# Designing an antibody against the head-to-tail stopper

The target is a head-to-tail stopper protein, or possibly one domain of it. Its binding site combines helix, strand and loop, with exposed hydrophobic side chains alongside acidic ones. The binder is an antibody Fv, with a heavy and a light chain.

Target sequence: MERIDEDTVTFVKIGKGGRSDRGIPQAVEESSEDVEWCSFQPLGVHYHVTDVSLPDATDRCLAPPVPAAIECKAGDKLTFHGVSHLVLGVRDHWDKGKLQHLTVITKRWEQ

Starting design: VH: DVQLQESGPSLVKPSQTLSLTCSVTGDSISRKYWSWIRKFPGNRLEYMGFVSDQGPTSYNPSLKSRISITRDTSKNQYYLDLNSVTTEDTATYYCANVSPTYWGQGTLVTVSA VL: DIVLTQSPATLSVTPGNSVSLSCRASQSVSKQLHWYQQKSHESPRLLIKYASELMSGIPSRFSGSGSGTDFTLSINSVETEDFGMYFCQQLGSLPFTFGGGTKLEIK

Computed backbone of the complex, before any changes:
């Protein structure tokens, strides 16, 4: 099993199945799984230096190529040290024809 | 309601290419990773590989030079090609997502003269 | 490749008794291990994901435990519909290999 770093990050799949009392679509947590051996990193205060295509991004998570990370998509949530993060996008990283890791770009979940 | 259905020949001659199609309904194949898995006589399962949402593939090293997994997003289908088959490739072939939580019903392919 | 060794190969049990099925990995897979049931002429059915998470619609008599290299599927009070093949699969390292299976049969 690939060990990128020592962080355990919870990957939460978010669906559209819920509705409020007024029938408004709501995000619903469908499942969650802990993924060990991640590297959860802040992007710093200079957004345009780190990723021009995702200007709202605050953090990134490097994850081993396990199904929870592979299936992660924009709109899902990560939880790390009790803080929720909205997934903005996911990039896969390949070397010599083998999937090496996923980079999940996030921003802090607004309340 | 994701559903997967395998299709293709049930009999293939040795040295030929085994070609199967997986038709996916209830989701778009362009957003997910899709795999092939086979079960040999004697109840041994083998993970063959997958195709990613951007096109790159990952194959079991035991099949590397013989296997190709491709897709056609306009038909919402993905494919297995296994070259130079022998009788040892006789198995039930399943398509599945990468996790895998959704499986097709399986199709038996017999390799015989 | 990570090798999964399932034991026993065959387990004979009288309905109403409880059983445990073993899966051992050649390297740590953390909690990245699934358990499947497969009956004749059917596709594998996912029972337990991530070592211990019971899938929706699976009876509560099924449970899973373990992490790292040693994993157990437990069936409390086996029912006649539980007989068949059981497989483990590791999802911690590509390729996502399967164990050789345990056949659960009536004694």
């Amino acid at each position: 099993m690939e060990r990128i770093d020592e962080d355990t990050v919870t990957f939460v799949k978010i669906g559209k199945g819920g509705r409020s009392d007024r029938g408004i679509p709501q995000a619903v947590e469908e499942s969650s799984e802990d993924v060990e051996w991640c590297s959860f990193q802040p992007l710093g205060v200079h957004y345009h230096v780190t990723d021009v295509s995702l200007p709202d991004a605050t953090d990134r998570c490097l994850a081993p190529p396990v199904p929870a990370a592979i299936e992660c998509k924009a709109g899902d949530k990560l939880t790390f040290h009790g803080v929720s993060h909205l997934v903005l996008g996911v990039r896969d990283h390949w070397d010599k024809g083998k999937l090496q890791h996923l980079t999940v770009i996030t921003k802090r979940w607004e309340q | 309601d994701v559903q997967l259905q395998e299709s293709g020949p049930s009999l293939v001659k040795p040295s030929q290419t085994l070609s199967l199609t997986c038709s996916v309904t209830g989701d778009s194949i362009s957003r997910k990773y899709w795999s092939w898995i086979r079960k040999f006589p004697g109840n041994r399962l083998e993970y063959m590989g997958f195709v990613s949402d951007q096109g790159p593939t990952s194959y079991n090293p035991s099949l590397k030079s013989r296997i190709s997994i491709t897709r056609d997003t306009s038909k919402n289908q993905y494919y297995l090609d296994l070259n130079s088959v022998t009788t040892e490739d006789t198995a039930t072939y399943y398509c599945a997502n990468v996790s895998p939580t959704y499986w097709g019903q399986g199709t038996l392919v017999t390799v015989s003269a | 490749d990570i090798v999964l060794t399932q034991s026993p190969a065959t387990l004979s049990v009288t309905p109403g008794n409880s059983v445990s099925l073993s899966c051992r990995a050649s390297q740590s897979v953390s909690k990245q291990l699934h358990w499947y049931q497969q009956k004749s002429h059917e596709s594998p059915r996912l029972l337990i994901k991530y070592a211990s998470e019971l899938m929706s619609g699976i009876p509560s008599r099924f449970s899973g435990s373990g992490s790292g290299t040693d994993f157990t599927l437990s069936i409390n009070s086996v029912e006649t519909e539980d007989f068949g093949m059981y497989f483990c699969q590791q999802l911690g390292s590509l390729p996502f290999t399967f164990g050789g299976g345990t056949k659960l049969e009536i004694k």

The structures and binding changes described here are all predictions, and none has been measured. Numbering runs sequentially along each chain. Antibody residues are marked heavy or light, and unmarked residues belong to the target. The starting design is our first lead.

## Heavy N97K and heavy V98H

In CDR-H3, heavy N97 only grazes E71, while heavy V98 rests against the target's helical I70 and E71. Do heavy N97K and V98H improve, impair or maintain binding?

They likely impair it greatly. No reliable pose emerges, so there are no new contacts to read. The larger side chains may crowd the helix, but neither can be blamed individually.

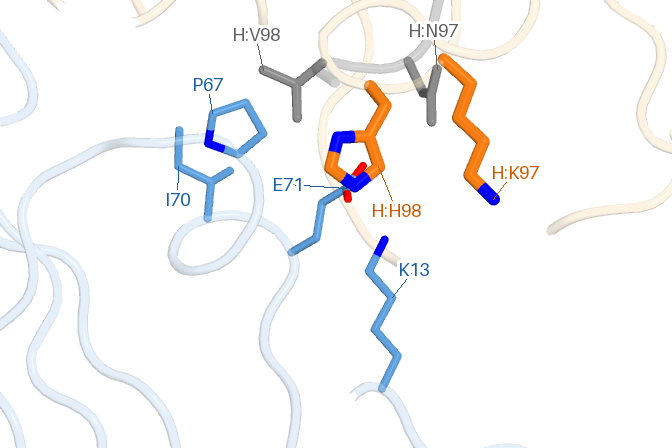
Heavy N97K and V98H are overlaid on the earlier pose near P67, I70 and E71, with old side chains gray, new ones orange and target residues blue. Dashes in these pictures mark polar contacts in a single prediction; only those that persist from model to model count as bonds in the text.

## Heavy P56Q

Heavy P56, in CDR-H2, lies against W94. With glutamine here, is binding tightened or loosened?

Tightened, by the look of the prediction. Heavy Q56 also lies against W94, so the contacts do not explain the gain. Perhaps a more flexible loop settles better over the tryptophan. This variant becomes the current lead.

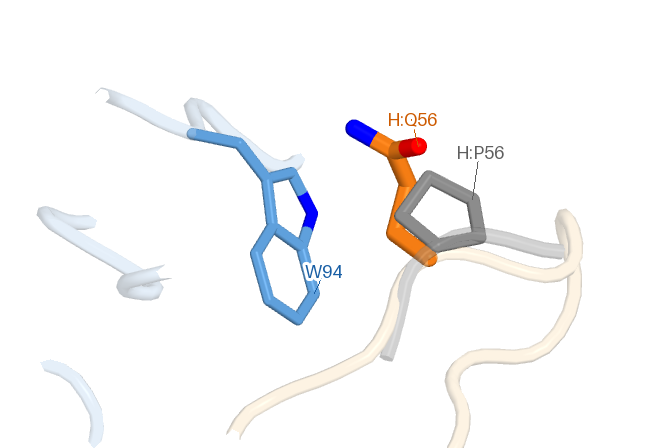
Heavy P56Q is shown beside W94.

## Heavy Y33W and light Y50M

Heavy Y33, in CDR-H1, touches I70 and hydrogen-bonds to D92. Light Y50, in CDR-L2, leans on E33. Do heavy Y33W and light Y50M improve complementarity?

Yes, predicted binding improves. Heavy W33 gives up the hydrogen bond but spans I70, D92, W94 and L99, while light M50 stays against E33. An unfavorable approach of heavy D53 to D92 also disappears. The broader ring plausibly covers this largely hydrophobic patch better, though either change could contribute. Both join the current lead.

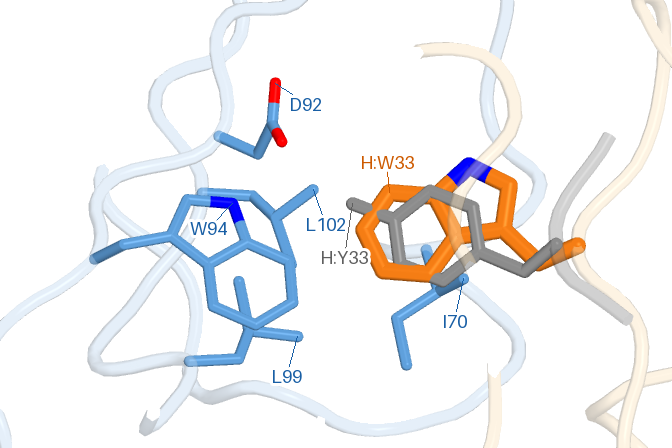
Heavy Y33W is shown among I70, D92, W94, L99 and L102.

## Heavy V98W and light E53N

Heavy V98 sits against I70 and E71, and light E53, in CDR-L2, brushes S32 and E33. Is a variant with heavy V98W and light E53N affinity-enhancing, affinity-reducing or neutral?

It is predicted to be sharply affinity-reducing. Heavy W98 additionally reaches P67, and light N53 makes no lasting contact. The hydrogen bond from heavy S99 to E71 is lost, and light K49 approaches the similarly charged K13. The bulky ring may be displacing its neighbors.

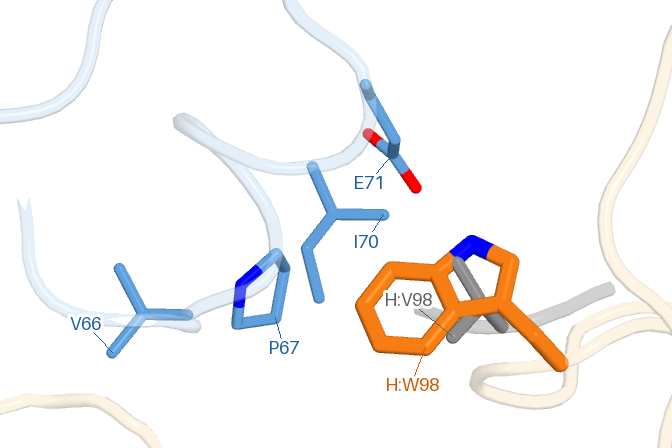
Heavy V98W is shown with V66, P67, I70 and E71.

## Light S30A and light M50Y

Light S30, in CDR-L1, touches M1 and hydrogen-bonds to E36. Light M50 rests on E33. Would light S30A and M50Y leave the antibody binding any differently from the current lead?

Yes, more weakly, according to the model. Light A30 still touches M1 and E36 but has no hydroxyl to donate a hydrogen bond, while the restored tyrosine meets E33. The missing bond is a plausible cause, although the tyrosine may share responsibility.

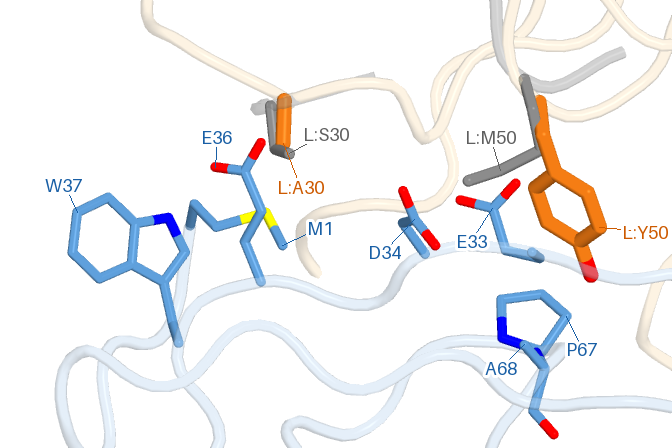
Light S30A and M50Y are shown near M1, E33, E36 and W37.

## Heavy S58D and light M50Y

Heavy S58, in CDR-H2, contacts W94, and light M50 contacts E33. True or false: with heavy S58D and light M50Y, the antibody no longer binds as well as the current lead?

False, since predicted binding is about as good. Heavy D58 keeps W94 and adds a hydrogen bond to the L99 backbone, while light Y50 stays on E33. The changes may both be neutral, or they may cancel. Neither is kept here.

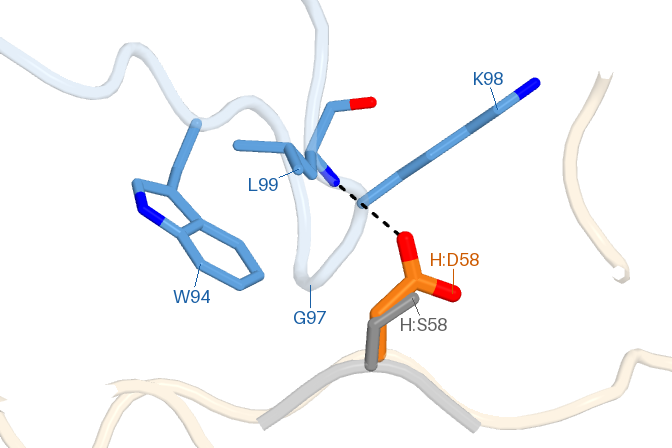
Heavy S58D is shown with W94, G97, K98 and L99.

## Heavy T57A

Heavy T57, in CDR-H2, only skims W94 and G97. Will alanine improve, impair or maintain binding?

It likely maintains it. Heavy A57 skims the same residues, suggesting that threonine contributes little at the interface. The current lead stands.

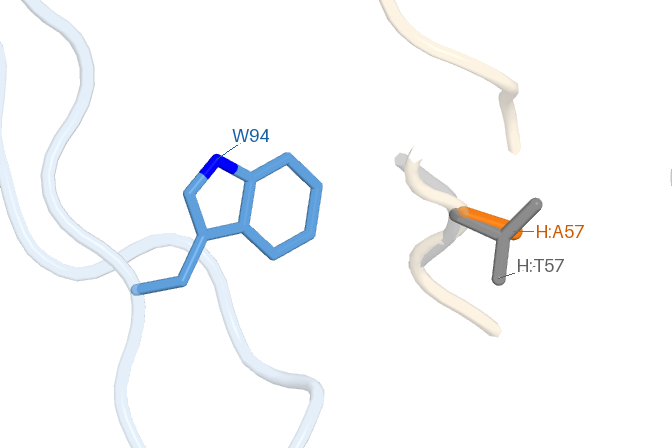
Heavy T57A is shown near W94.

## Heavy W33V and heavy S99Y

Heavy W33 covers I70, D92, W94 and L99, and heavy S99, in CDR-H3, hydrogen-bonds to E71. Do heavy W33V and S99Y tighten or loosen binding?

They loosen it, judging by the model. Heavy V33 reaches just I70 and E71, while heavy Y99 touches P67 and hydrogen-bonds to E33 instead of E71. Heavy F50 and heavy Q56 both lose W94. The new contacts apparently cannot compensate for uncovering that tryptophan and giving up the bond to E71.

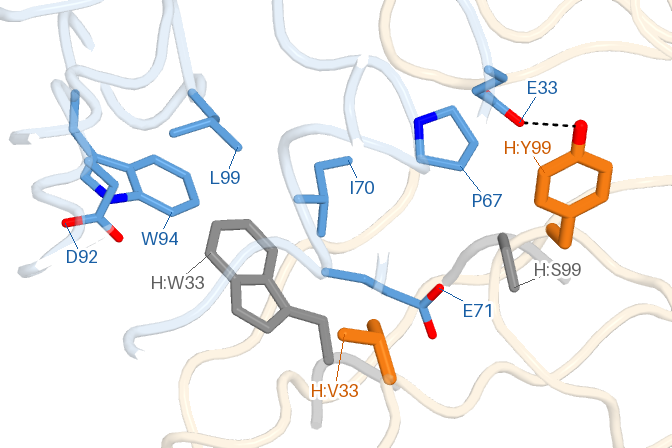
Heavy W33V and S99Y are shown with E33, P67, I70, E71, W94 and L99.

## Heavy S99D

Heavy S99 offers its hydroxyl to E71. Does aspartate improve the fit?

No, predicted binding becomes far worse. Heavy D99 puts a negative charge beside E71, and heavy V98 loses contact with that glutamate too. Exchanging a hydrogen bond for charge repulsion probably accounts for the loss.

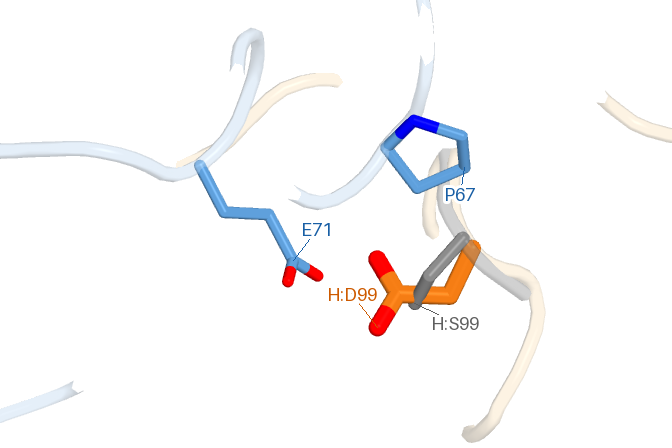
Heavy S99D is shown beside P67 and E71.

## Light S28N and light M50R

Light S28, in CDR-L1, hardly reaches M1, while light M50 lies on E33. Should we class light S28N with M50R as enhancing, reducing or neutral for affinity?

The prediction classes it as reducing. Yet light N28 touches W37 and forms a backbone hydrogen bond with M1, and light R50 gains a salt bridge to E33 and a hydrogen bond to the D34 backbone. These contacts do not explain the decline. Stripping water from polar groups may cost more than the new bonds repay.

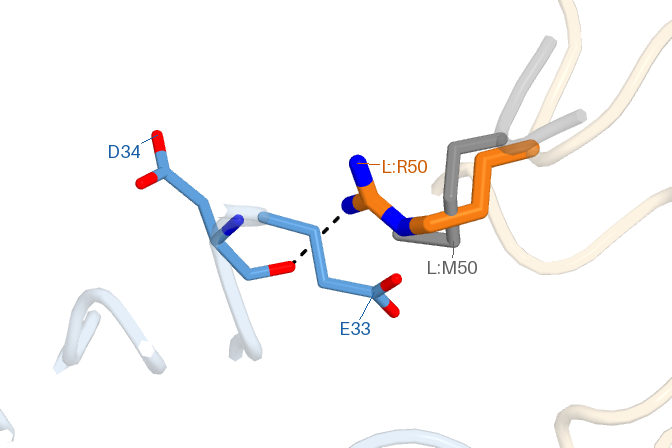
Light M50R is shown with E33 and D34.

## Light E53T

Light E53 makes glancing contact with S32 and E33. Would threonine make any difference to binding?

Essentially none is predicted, and the current lead stays. Light T53 has no persistent target contact. This position's apparent tolerance points toward heavy V98W as the trouble in its earlier pairing with light E53N.

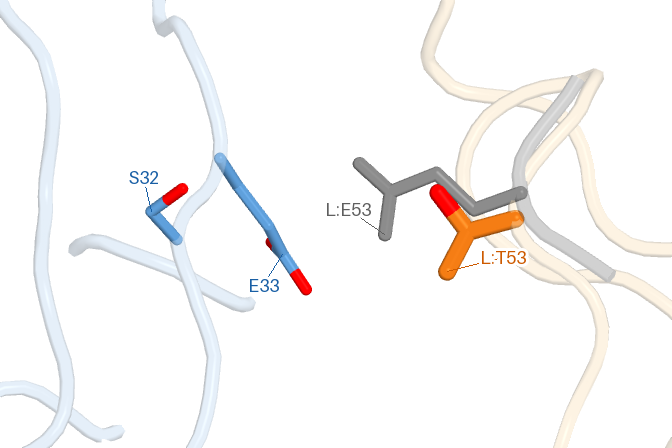
Light E53T is shown near S32 and E33.

## Heavy F50I and heavy S58D

In CDR-H2, heavy F50 presses against W94 and L99, and heavy S58 touches W94. True or false: heavy F50I with S58D binds less well than the current lead?

False, as it is predicted to bind better. Heavy I50 makes no stable target contact, but heavy D58 touches W94 and K98 and hydrogen-bonds to the L99 backbone. Light L94 shifts from P65 to L99, and light F96 meets P67. Removing the phenyl ring may let these neighbors settle closer, though neither change is tested alone. Both enter the current lead.

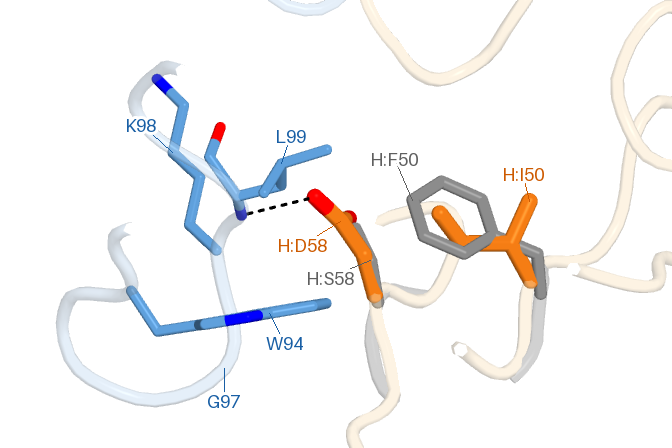
Heavy F50I and S58D are shown with W94, G97, K98 and L99.

## Light K49R and light M50V

Light K49, a framework residue, now just brushes S31, and light M50 contacts E33. Do light K49R and M50V improve, impair or maintain binding?

They likely maintain it, and neither is adopted. Light R49 forms a salt bridge with E33, which light V50 also touches. Again, an arginine paired with this glutamate brings no net gain, perhaps because water competes for both charges.

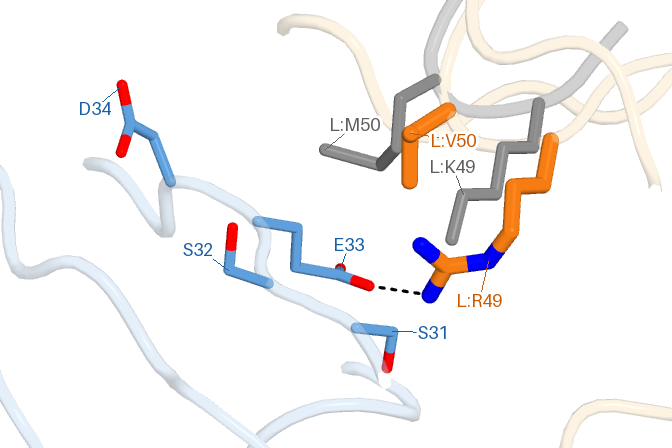
Light K49R and M50V are shown with S31, S32, E33 and D34.

## Heavy V98R

Heavy V98 nestles against I70 and E71. With arginine there, is binding tighter or looser?

Much looser, as far as the prediction can tell, and no trustworthy pose is found. Although arginine could in principle pair with E71, this lone change suggests that the space suits a compact, nonpolar side chain.

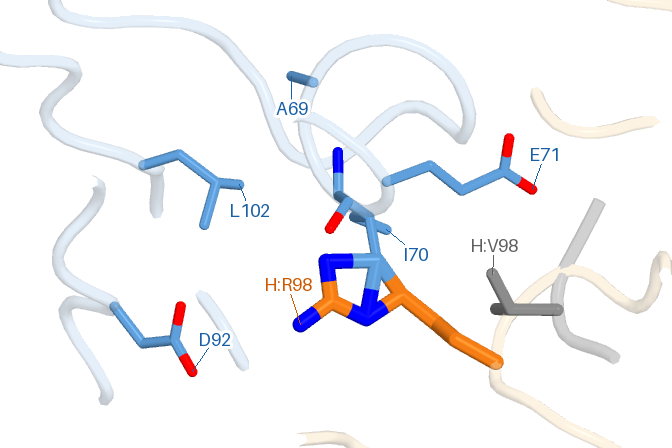
Heavy V98R is shown near I70, E71, D92 and L102.

## Heavy V98W and heavy S99H

Heavy V98 contacts I70 and E71, and heavy S99 hydrogen-bonds to E71. Do heavy V98W and S99H improve complementarity?

No, modelled binding falls steeply. Heavy W98 adds P67 and heavy H99 preserves the bond to E71, but light F96 loses P67, light Q32 loses M1, and heavy D53 nears the acidic D92. Extra bulk may be shifting the antibody, consistent with every enlargement tried at heavy 98.

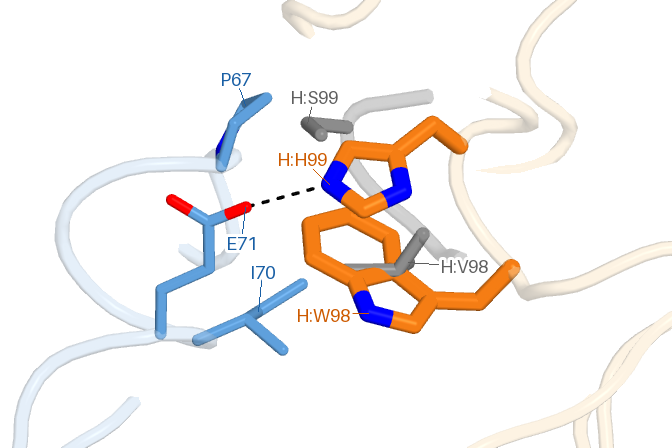
Heavy V98W and S99H are shown with P67, I70 and E71.

## The resulting design and what the target wants

The best design carries heavy Y33W, F50I, P56Q and S58D, plus light Y50M. It is predicted to bind far better than the starting design, with a confidently modelled interface.

Final design: VH: DVQLQESGPSLVKPSQTLSLTCSVTGDSISRKWWSWIRKFPGNRLEYMGIVSDQGQTDYNPSLKSRISITRDTSKNQYYLDLNSVTTEDTATYYCANVSPTYWGQGTLVTVSA VL: DIVLTQSPATLSVTPGNSVSLSCRASQSVSKQLHWYQQKSHESPRLLIKMASELMSGIPSRFSGSGSGTDFTLSINSVETEDFGMYFCQQLGSLPFTFGGGTKLEIK

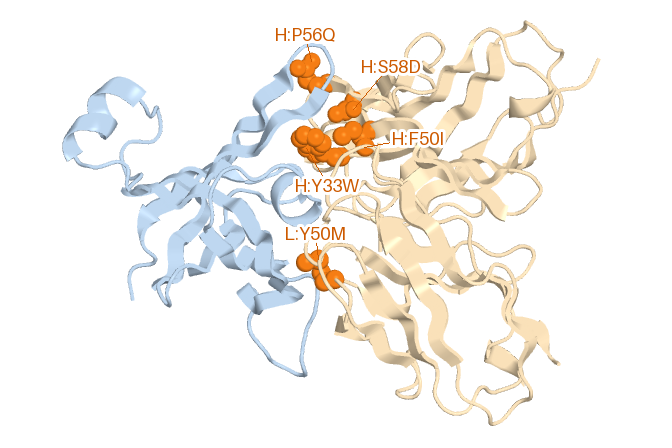
The final complex has the target in pale blue and the antibody in pale orange, with changed side chains as orange spheres.

The predictions favor broad coverage of I70, W94 and L99, supplied here by tryptophan at heavy 33. Glutamine is preferred to proline at heavy 56. Aspartate at heavy 58, bonding to the L99 backbone, is favored when paired with isoleucine at heavy 50.

Against the helix, they favor compact valine at heavy 98 and a small hydrogen-bond donor, serine, at heavy 99. The light chain completes the modelled interface with serine at light 30 bonding to E36, methionine at light 50 against E33, and hydrophobic CDR-L3 residues on P67 and L99. Heavy 57 and light 53 appear more forgiving.

The predictions argue against bulk at heavy 98 and negative charge beside E71, and show no net reward for the variants adding salt bridges to E33.